The target was an acyl carrier protein from Actinomycetes.

Target sequence: MSQHTQIALDKEELRSLIADVLELDVEEITDEADFAQDLDVDSLMALTIVVRLEKRYGVKLKEGDLKQVSSLDQVLQLLTDKRGAQAAS

Starting nanobody (VHH), numbered sequentially along the chain: DVQLVESGGGLVQAGGSLRLSCAASGFTIFFAMMYWGRQAPGKGREWVSGILSFWNRTYYADSVKGRFTISRDNAKNTLYLQMNNLKPEDTALYYCARGRNFRTDPDYWGQGTQVTVSS

Computed backbone of the complex, before any changes:
């Protein structure tokens, strides 16, 4: 088992993970839909998304990152940035 | 027990500034929708400003935009309202409140702190 293996970032897998946490159909999670305003996500549900993202994608999210847990596109960008920073170090 | 305790009100001349504080206990403001409201004598309650700390988003009523700034200190579990360029129309009892999610109805609010702006 490789300690360096990471799961590839796939937008549709991410959509499914978020839809599962929110108990919505994947079709309801458009790329730009705002979790708080458009999908009525509260902060506890958003924290659940954070926990699932950290576990699935092997990232650690700080308090300053949480504002980007706001739409599918924003989450994908956040994960991309985190993985880019990890690879560069 | 949930408590919200406002402070920092007082008498100030028009054009002046005040900073209100709201000390919260019994819950963590980071995960709540927090806001400031006010009630002038003989009038209904008016929503003033709100914050979603998780997403670091702030909202303001048109009447206070550019003059008031909502903020928080998560470590102190305290909400703030910086009020600049105060006008006599801002005279009111100011209270902080907690909502449950993006819905606007609060489930808790404090007793308030009086702000009086003299002309």
């Amino acid at each position: 088992m490789s300690q360096h293996t990471q799961i590839a970032l796939d937008k549709e897998e991410l959509r499914s993970l978020i839809a599962d946490v929110l108990e919505l159909d994947v079709e309801e999670i458009t790329d730009e839909a705002d979790f708080a305003q458009d999908l009525d996500v509260d902060s506890l549900m958003a924290l659940t998304i954070v926990v699932r993202l950290e576990k699935r994608y092997g990232v650690k999210l700080k308090e300053g990152d949480l504002k980007q847990v706001s739409s599918l596109d924003q989450v994908l960008q956040l994960l991309t940035d985190k993985r880019g920073a990890q690879a560069a170090s | 027990d949930v408590q919200l305790v406002e402070s920092g009100g007082g008498l100030v001349q028009a054009g002046g500034s005040l900073r209100l504080s709201c000390a919260a206990s019994g819950f963590t403001i980071f995960f709540a929708m927090m806001y400031w409201g006010r009630q002038a004598p003989g009038k209904g309650r008016e929503w003033v400003s709100g914050i979603l700390s998780f997403w670091n988003r702030t909202y303001y009523a048109d009447s206070v935009k550019g003059r008031f700034t909502i903020s928080r200190d998560n470590a102190k579990n305290t909400l703030y309202l910086q009020m600049n360029n105060l006008k006599p129309e801002d005279t009111a009892l100011y209270y902080c409140a907690r909502g449950r999610n993006f819905r606007t109805d609060p489930d808790y609010w404090g007793q308030g702190t009086q702000v009086t702006v003299s002309s």

All structures and substitution effects described here came from computation, and none was measured in an experiment.

## Variant 1: F54V

In the starting design, which served as the first reference, F54 of CDR2 lay against the target's helical residues S43, A46, L47 and L66. Replacing it with valine was predicted to be harmful, and the substitution was dropped. The variant could not be placed reliably on the target. Valine is hydrophobic but short, and probably could not span the patch that the phenyl ring had covered.

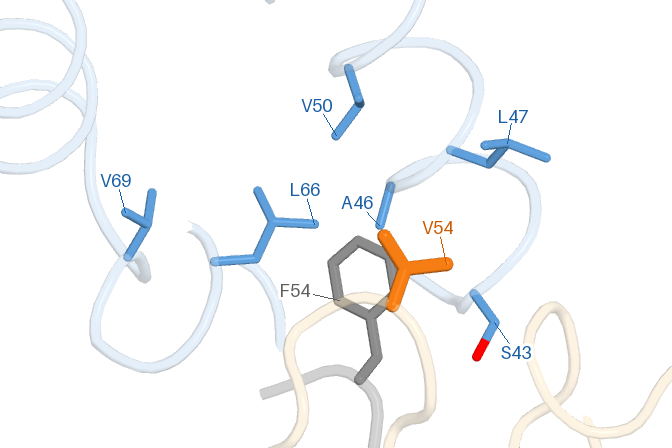
F54V beside target S43, A46, L47, V50, L66 and V69, with the old side chain in gray, the new one in orange and target residues in blue. In every panel, a dashed line is a polar contact in that particular model; the text follows the consensus of the predictions, so the two can differ.

## Variant 2: T104S

T104 in CDR3 had no consistent contact with the target. Serine here was predicted to be highly advantageous, and this variant became the reference.

S104 made no consistent contact either, but its neighbours gained several. Binder N101 formed a hydrogen bond to the backbone of target D40 and rested on D42, while binder R103 bonded to the backbone of target Q37. The benefit therefore seemed indirect: losing threonine's methyl group may have let CDR3 settle closer to the target.

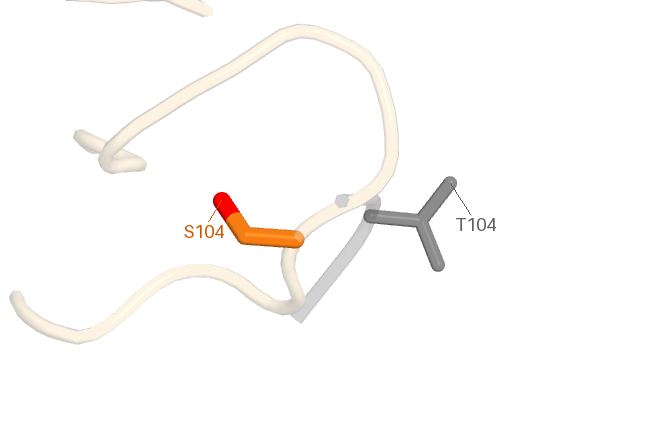
T104S, with the old binder superimposed on the new pose and no target residue near enough to be drawn.

## Variant 3: F31M+N56D+R103H

In the reference, F31 of CDR1 touched target S43, L44 and L47, N56 of CDR2 had no regular partner, and R103 of CDR3 bonded to the backbone of target Q37. Together, the three substitutions were predicted to be helpful, and all were carried forward.

M31 kept target S43 and L44 but lost L47, and D56 just grazed target K67. H103 preserved the backbone hydrogen bond and also leaned on target D40. A negative charge near the lysine or the added CDR3 packing could have contributed, but this variant did not separate the effects.

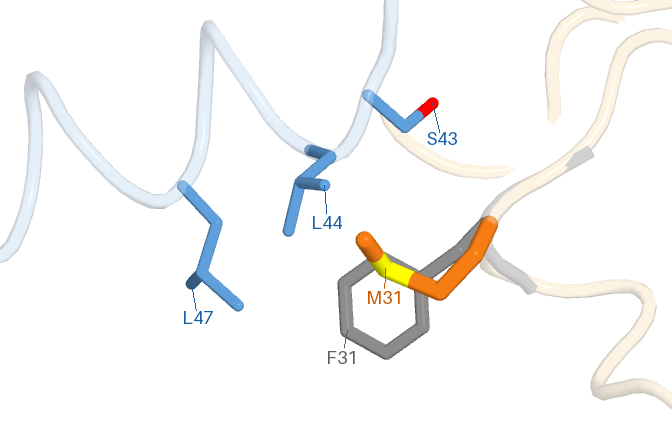
F31M with target S43, L44 and L47.

## Variant 4: F54T+R100Y

This pair altered F54, on the target patch of S43, A46, L47 and L66, and R100 of CDR3, which lay against target D42. It was predicted to be very damaging and was not kept. No dependable binding geometry emerged. A small polar threonine seemed a poor match for a mostly nonpolar patch, although removing a positive charge beside the target's aspartate may also have mattered.

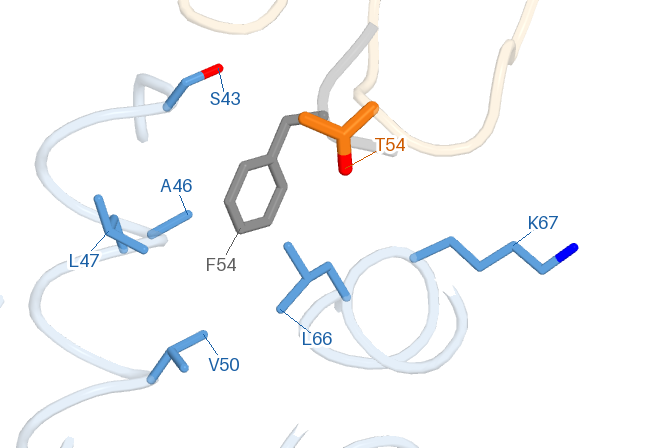
F54T overlaid on the reference pose, near target S43, A46, L47, V50, L66 and K67.

## Variant 5: F54S+W55M

Two adjacent CDR2 aromatics were replaced. F54 covered the patch around target A46 and L47, while W55 touched target A36, V41, D42, A46, K67 and S70 and donated a hydrogen bond to the backbone of V69.

The combination was predicted to be severely harmful, so the reference stood. The modelled complex was too uncertain for contacts to be assigned. Losing both rings probably removed much of the buried surface, and methionine has no counterpart to the indole NH that made the hydrogen bond.

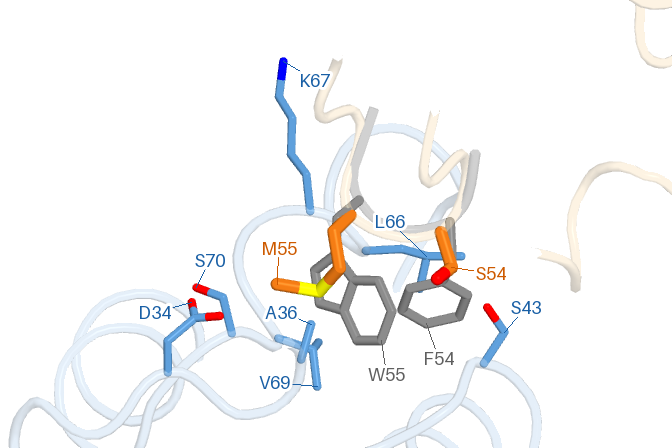
F54S+W55M overlaid on the reference pose, among target D34, A36, S43, L66, K67, V69 and S70.

## Variant 6: F54A

Alanine removed the ring through which binder F54 met target S43, A46, L47 and L66. On its own, this was predicted to be highly damaging, and phenylalanine stayed. The nanobody had no well-defined position on the target. As with valine, nonpolar character alone appeared insufficient without the ring's reach and flat surface.

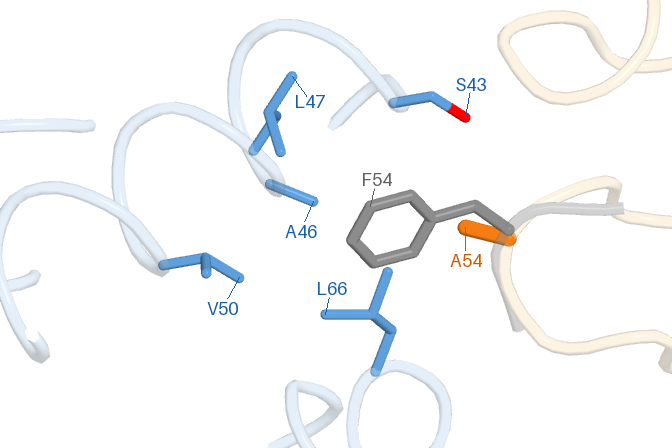
F54A overlaid on the reference pose, facing target S43, A46, L47, V50 and L66.

## Variant 7: A32R+F54V

A32 of CDR1 only brushed target S43, whereas F54 contacted that serine along with A46, L47 and L66. Changing both was predicted to be very harmful, and the variant was set aside.

R32 still made only marginal contact with target S43, and V54 retained S43 alone. The loss of three nonpolar partners was a likely cause, consistent with the result for F54V alone, and the long arginine added no compensating contact.

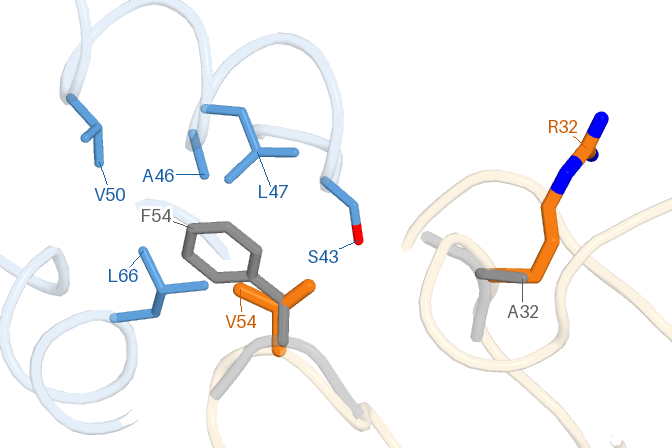
A32R+F54V with target S43, A46, L47, V50 and L66.

## Variant 8: F54W+R100Y

Tryptophan replaced F54 on the patch around target L47 and L66, and tyrosine replaced R100 next to target D42. The reference was retained, as the pair was predicted to be strongly damaging. No trustworthy arrangement of the complex was obtained. The indole may have been too bulky for the site, but R100Y was never tested alone and could equally have been responsible.

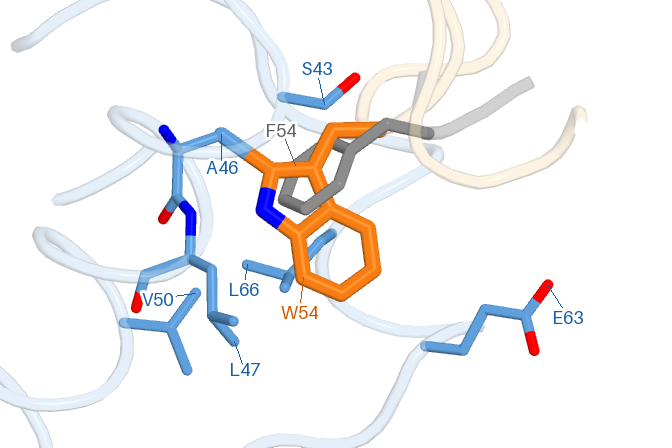
F54W beside target S43, A46, L47, V50, E63 and L66.

## Variant 9: F30W

F30 in CDR1 rested on target L66. Enlarging it to tryptophan was predicted to be very harmful, and the substitution was discarded. W30 contacted target L47 instead of L66. The larger ring apparently did not fit where phenylalanine had been, and it may have crowded binder F54, which also used target L47.

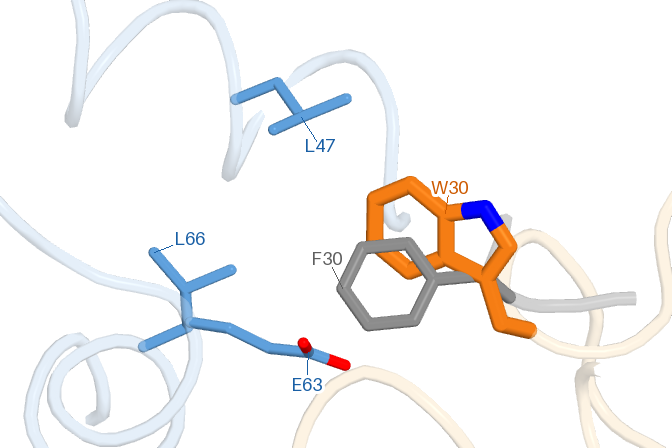
F30W with target L47, E63 and L66.

## Variant 10: M31F

M31, which touched target S43 and L44, was returned to the starting phenylalanine. The reversal was predicted to be harmless but brought no clear gain, so the reference kept methionine.

F31 lay against target S43 and L47, and binder N101 gained a hydrogen bond to target D40. Position 31 thus seemed to accept either large hydrophobic side chain. This also suggested that the benefit in variant 3 had come from N56D, R103H or both.

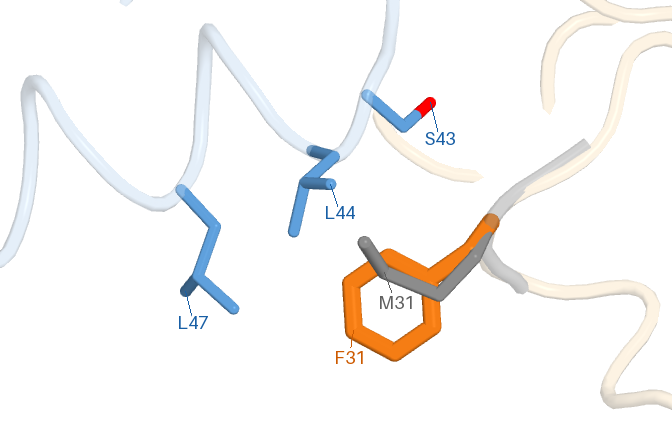
M31F next to target S43, L44 and L47.

## Variant 11: N101S+H103R

Both positions lay in CDR3. N101 bonded to the backbone of target D40 and touched D42, while H103 bonded to the backbone of target Q37 and touched D40. The double substitution was predicted to be advantageous and became the reference.

S101 formed a hydrogen bond with target D40 and stayed against D42. R103 kept both of histidine's contacts and added a hydrogen bond from its own backbone to target D40. A compact hydroxyl side chain and a positive charge plausibly suited this acidic loop, although no salt bridge was seen there and neither substitution could be credited alone.

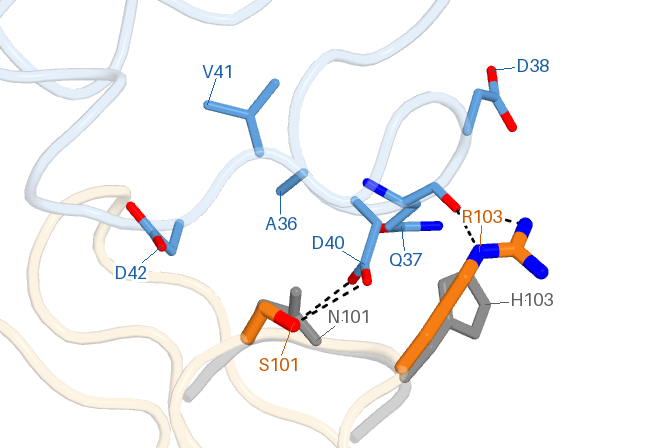
N101S+H103R with target A36, Q37, D38, D40, V41 and D42.

## Variant 12: S101H+R103N

In the reference, S101 engaged target D40 and D42, and R103 engaged target Q37 and D40. Histidine and asparagine at these positions were predicted to be severely damaging, and neither was adopted.

H101 still lay against target D40 and D42 but lacked the hydrogen bond, and N103 had no lasting contact. Both new residues are polar, so the loop probably needed a particular geometry, and perhaps charge, beyond polarity alone.

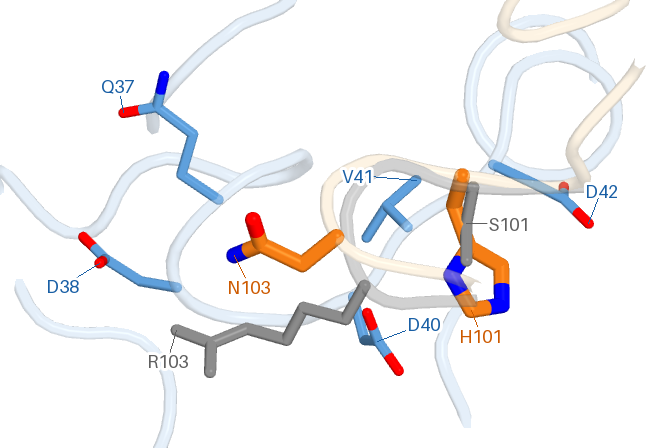
S101H+R103N near target Q37, D38, D40, V41 and D42.

## Variant 13: R57N+R100N+F102V

R57 of CDR2 formed a salt bridge with target D34 and a hydrogen bond with Q37. In CDR3, R100 skimmed target D42 and S43, and F102 rested on target Q37.

This set was predicted to be highly harmful and left the reference unchanged. Its binding mode remained unresolved. Removing two arginines may have reduced attraction to the acidic surface, and valine offered less cover for target Q37, but their separate costs were unknown.

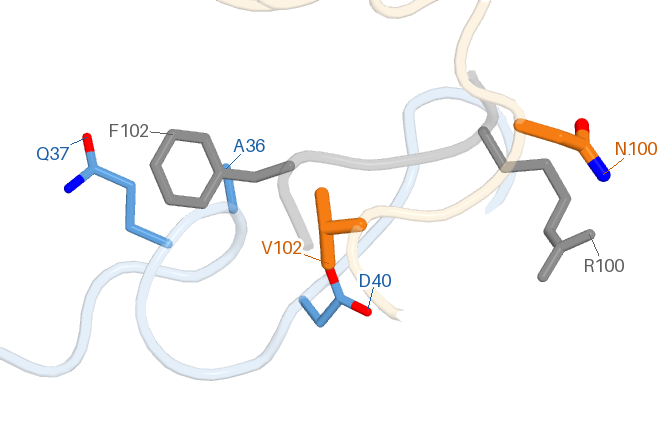
R100N and F102V overlaid on the reference pose, with target A36, Q37 and D40.

## Variant 14: R57L+Y59A

These CDR2 residues shared a partner. R57 bonded to target Q37 while pairing with D34, and Y59 both bonded to and lay against the same glutamine. Replacing the two was predicted to be very damaging, so both were retained. The variant had no reliable placement on the target. Leucine and alanine side chains can form neither hydrogen bonds nor salt bridges, so a polar anchor was probably lost.

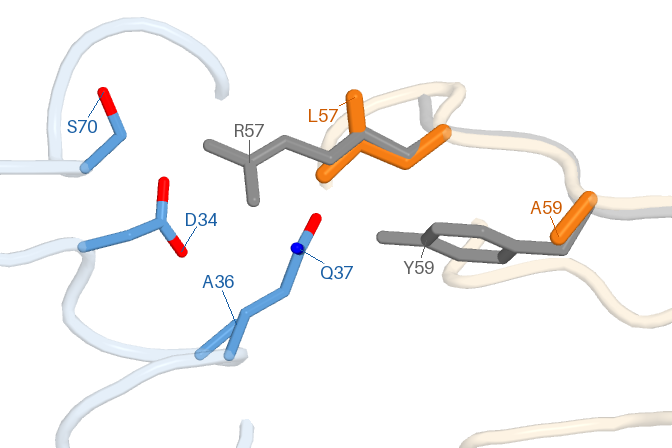
R57L+Y59A overlaid on the reference pose, beside target D34, A36, Q37 and S70.

## Variant 15: F54L+R100N

Leucine took the place of F54 against target S43, A46, L47 and L66, and asparagine that of R100, which lightly touched target D42 and S43. The pair was predicted to be strongly harmful and was rejected. Its contacts could not be established. Branched leucine may have fitted less well than a flat ring, though the lost charge at position 100 was another possible cause.

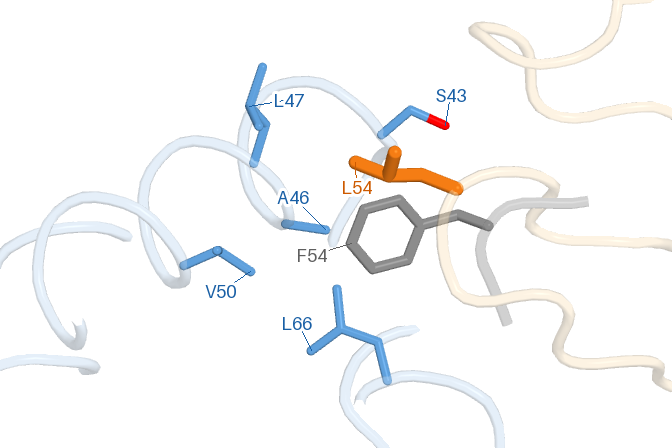
F54L with target S43, A46, L47, V50 and L66.

## Variant 16: F54Y+R103K+S104Y

F54 occupied the patch around target A46 and L47, R103 made hydrogen bonds with target Q37 and D40, and S104 just reached target D40. Substituting all three was predicted to be severely damaging, and the reference stood.

No convincing complex was modelled. A hydroxyl at position 54 may have been costly to bury, lysine may not have reproduced arginine's packing, or a bulky residue at 104 may have displaced CDR3. The variant did not distinguish among these.

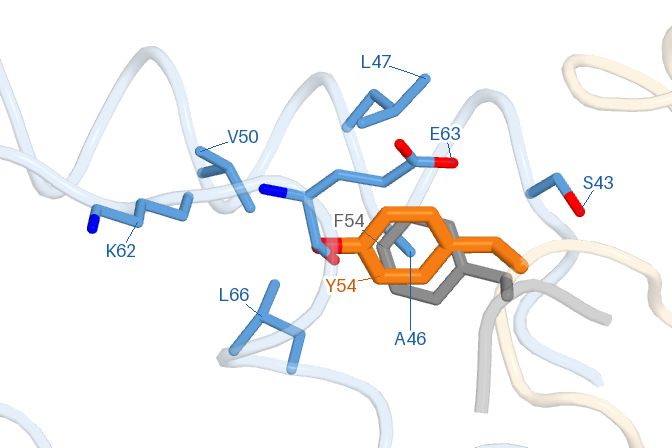
F54Y among target S43, A46, L47, V50, K62, E63 and L66.

## Variant 17: M31F+W55L+R57I

M31 touched target S43 and L44. W55 contacted target A36, V41, A46, K67 and S70 and bonded to the V69 backbone, while R57 held target D34 and Q37. The triple substitution was predicted to be very harmful and was not carried forward.

The nanobody's position was again uncertain. Since M31F alone had been tolerated in an earlier reference, the likelier causes were the loss of the indole at 55, the charge at 57, or both.

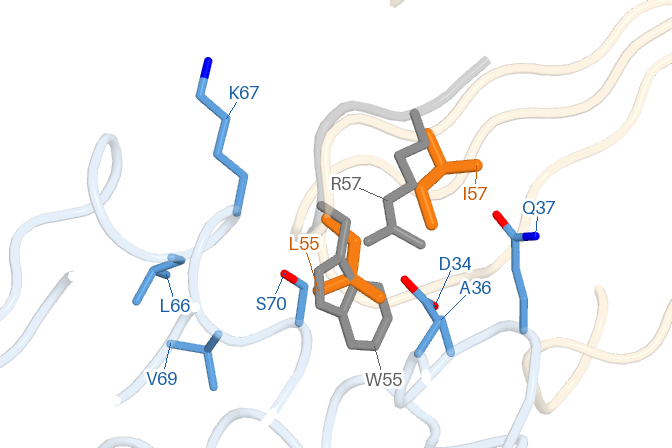
W55L and R57I overlaid on the reference pose, with target D34, A36, Q37, L66, K67, V69 and S70.

## Final design

The best design overall was variant 11, which differed from the start by F31M+N56D+N101S+T104S. Together these were predicted to be highly advantageous, and the interface was modelled with confidence.

Final sequence: DVQLVESGGGLVQAGGSLRLSCAASGFTIFMAMMYWGRQAPGKGREWVSGILSFWDRTYYADSVKGRFTISRDNAKNTLYLQMNNLKPEDTALYYCARGRSFRSDPDYWGQGTQVTVSS

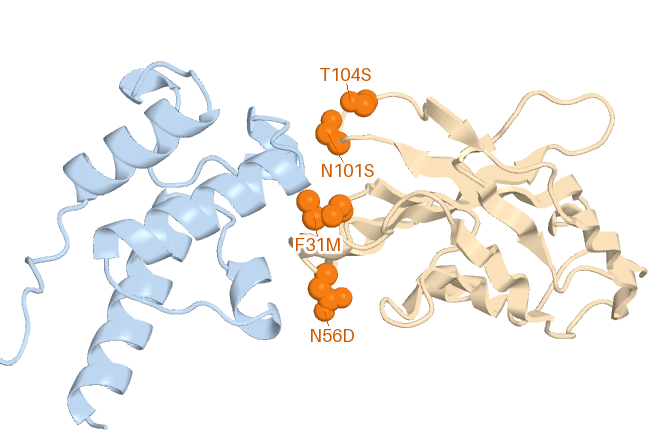
The whole final complex, with the target in pale blue, the binder in pale orange and side chains that differ from the start as orange spheres.

## What the target wanted from a binder

The predictions favored an aromatic core in CDR2. Binder F54 covered the target's helical patch of S43, A46, L47 and L66, and W55 combined broad packing with a hydrogen bond to the backbone of target V69. In CDR1, phenylalanine was preferred over tryptophan at position 30, while methionine and phenylalanine served about equally at 31.

Beside that core, they favored polar partners for the target's stretch from D34 to D42. Binder R57 paired with target D34 and joined binder Y59, F102 and R103 around target Q37, while binder S101 and R103 bonded to target D40. Support for these residues, and for W55, came from contacts and combined substitutions only. Serine in place of threonine at 104 gave the one large gain traceable to a single substitution, probably by positioning CDR3.

The predictions argued against shrinking F54, and every combination that replaced it also fared much worse, even with leucine or another aromatic. They likewise disfavored enlarging F30, trading the polar contacts of R57 and Y59 for aliphatic side chains, and giving up the hydrogen bonds between CDR3 and target Q37 and D40.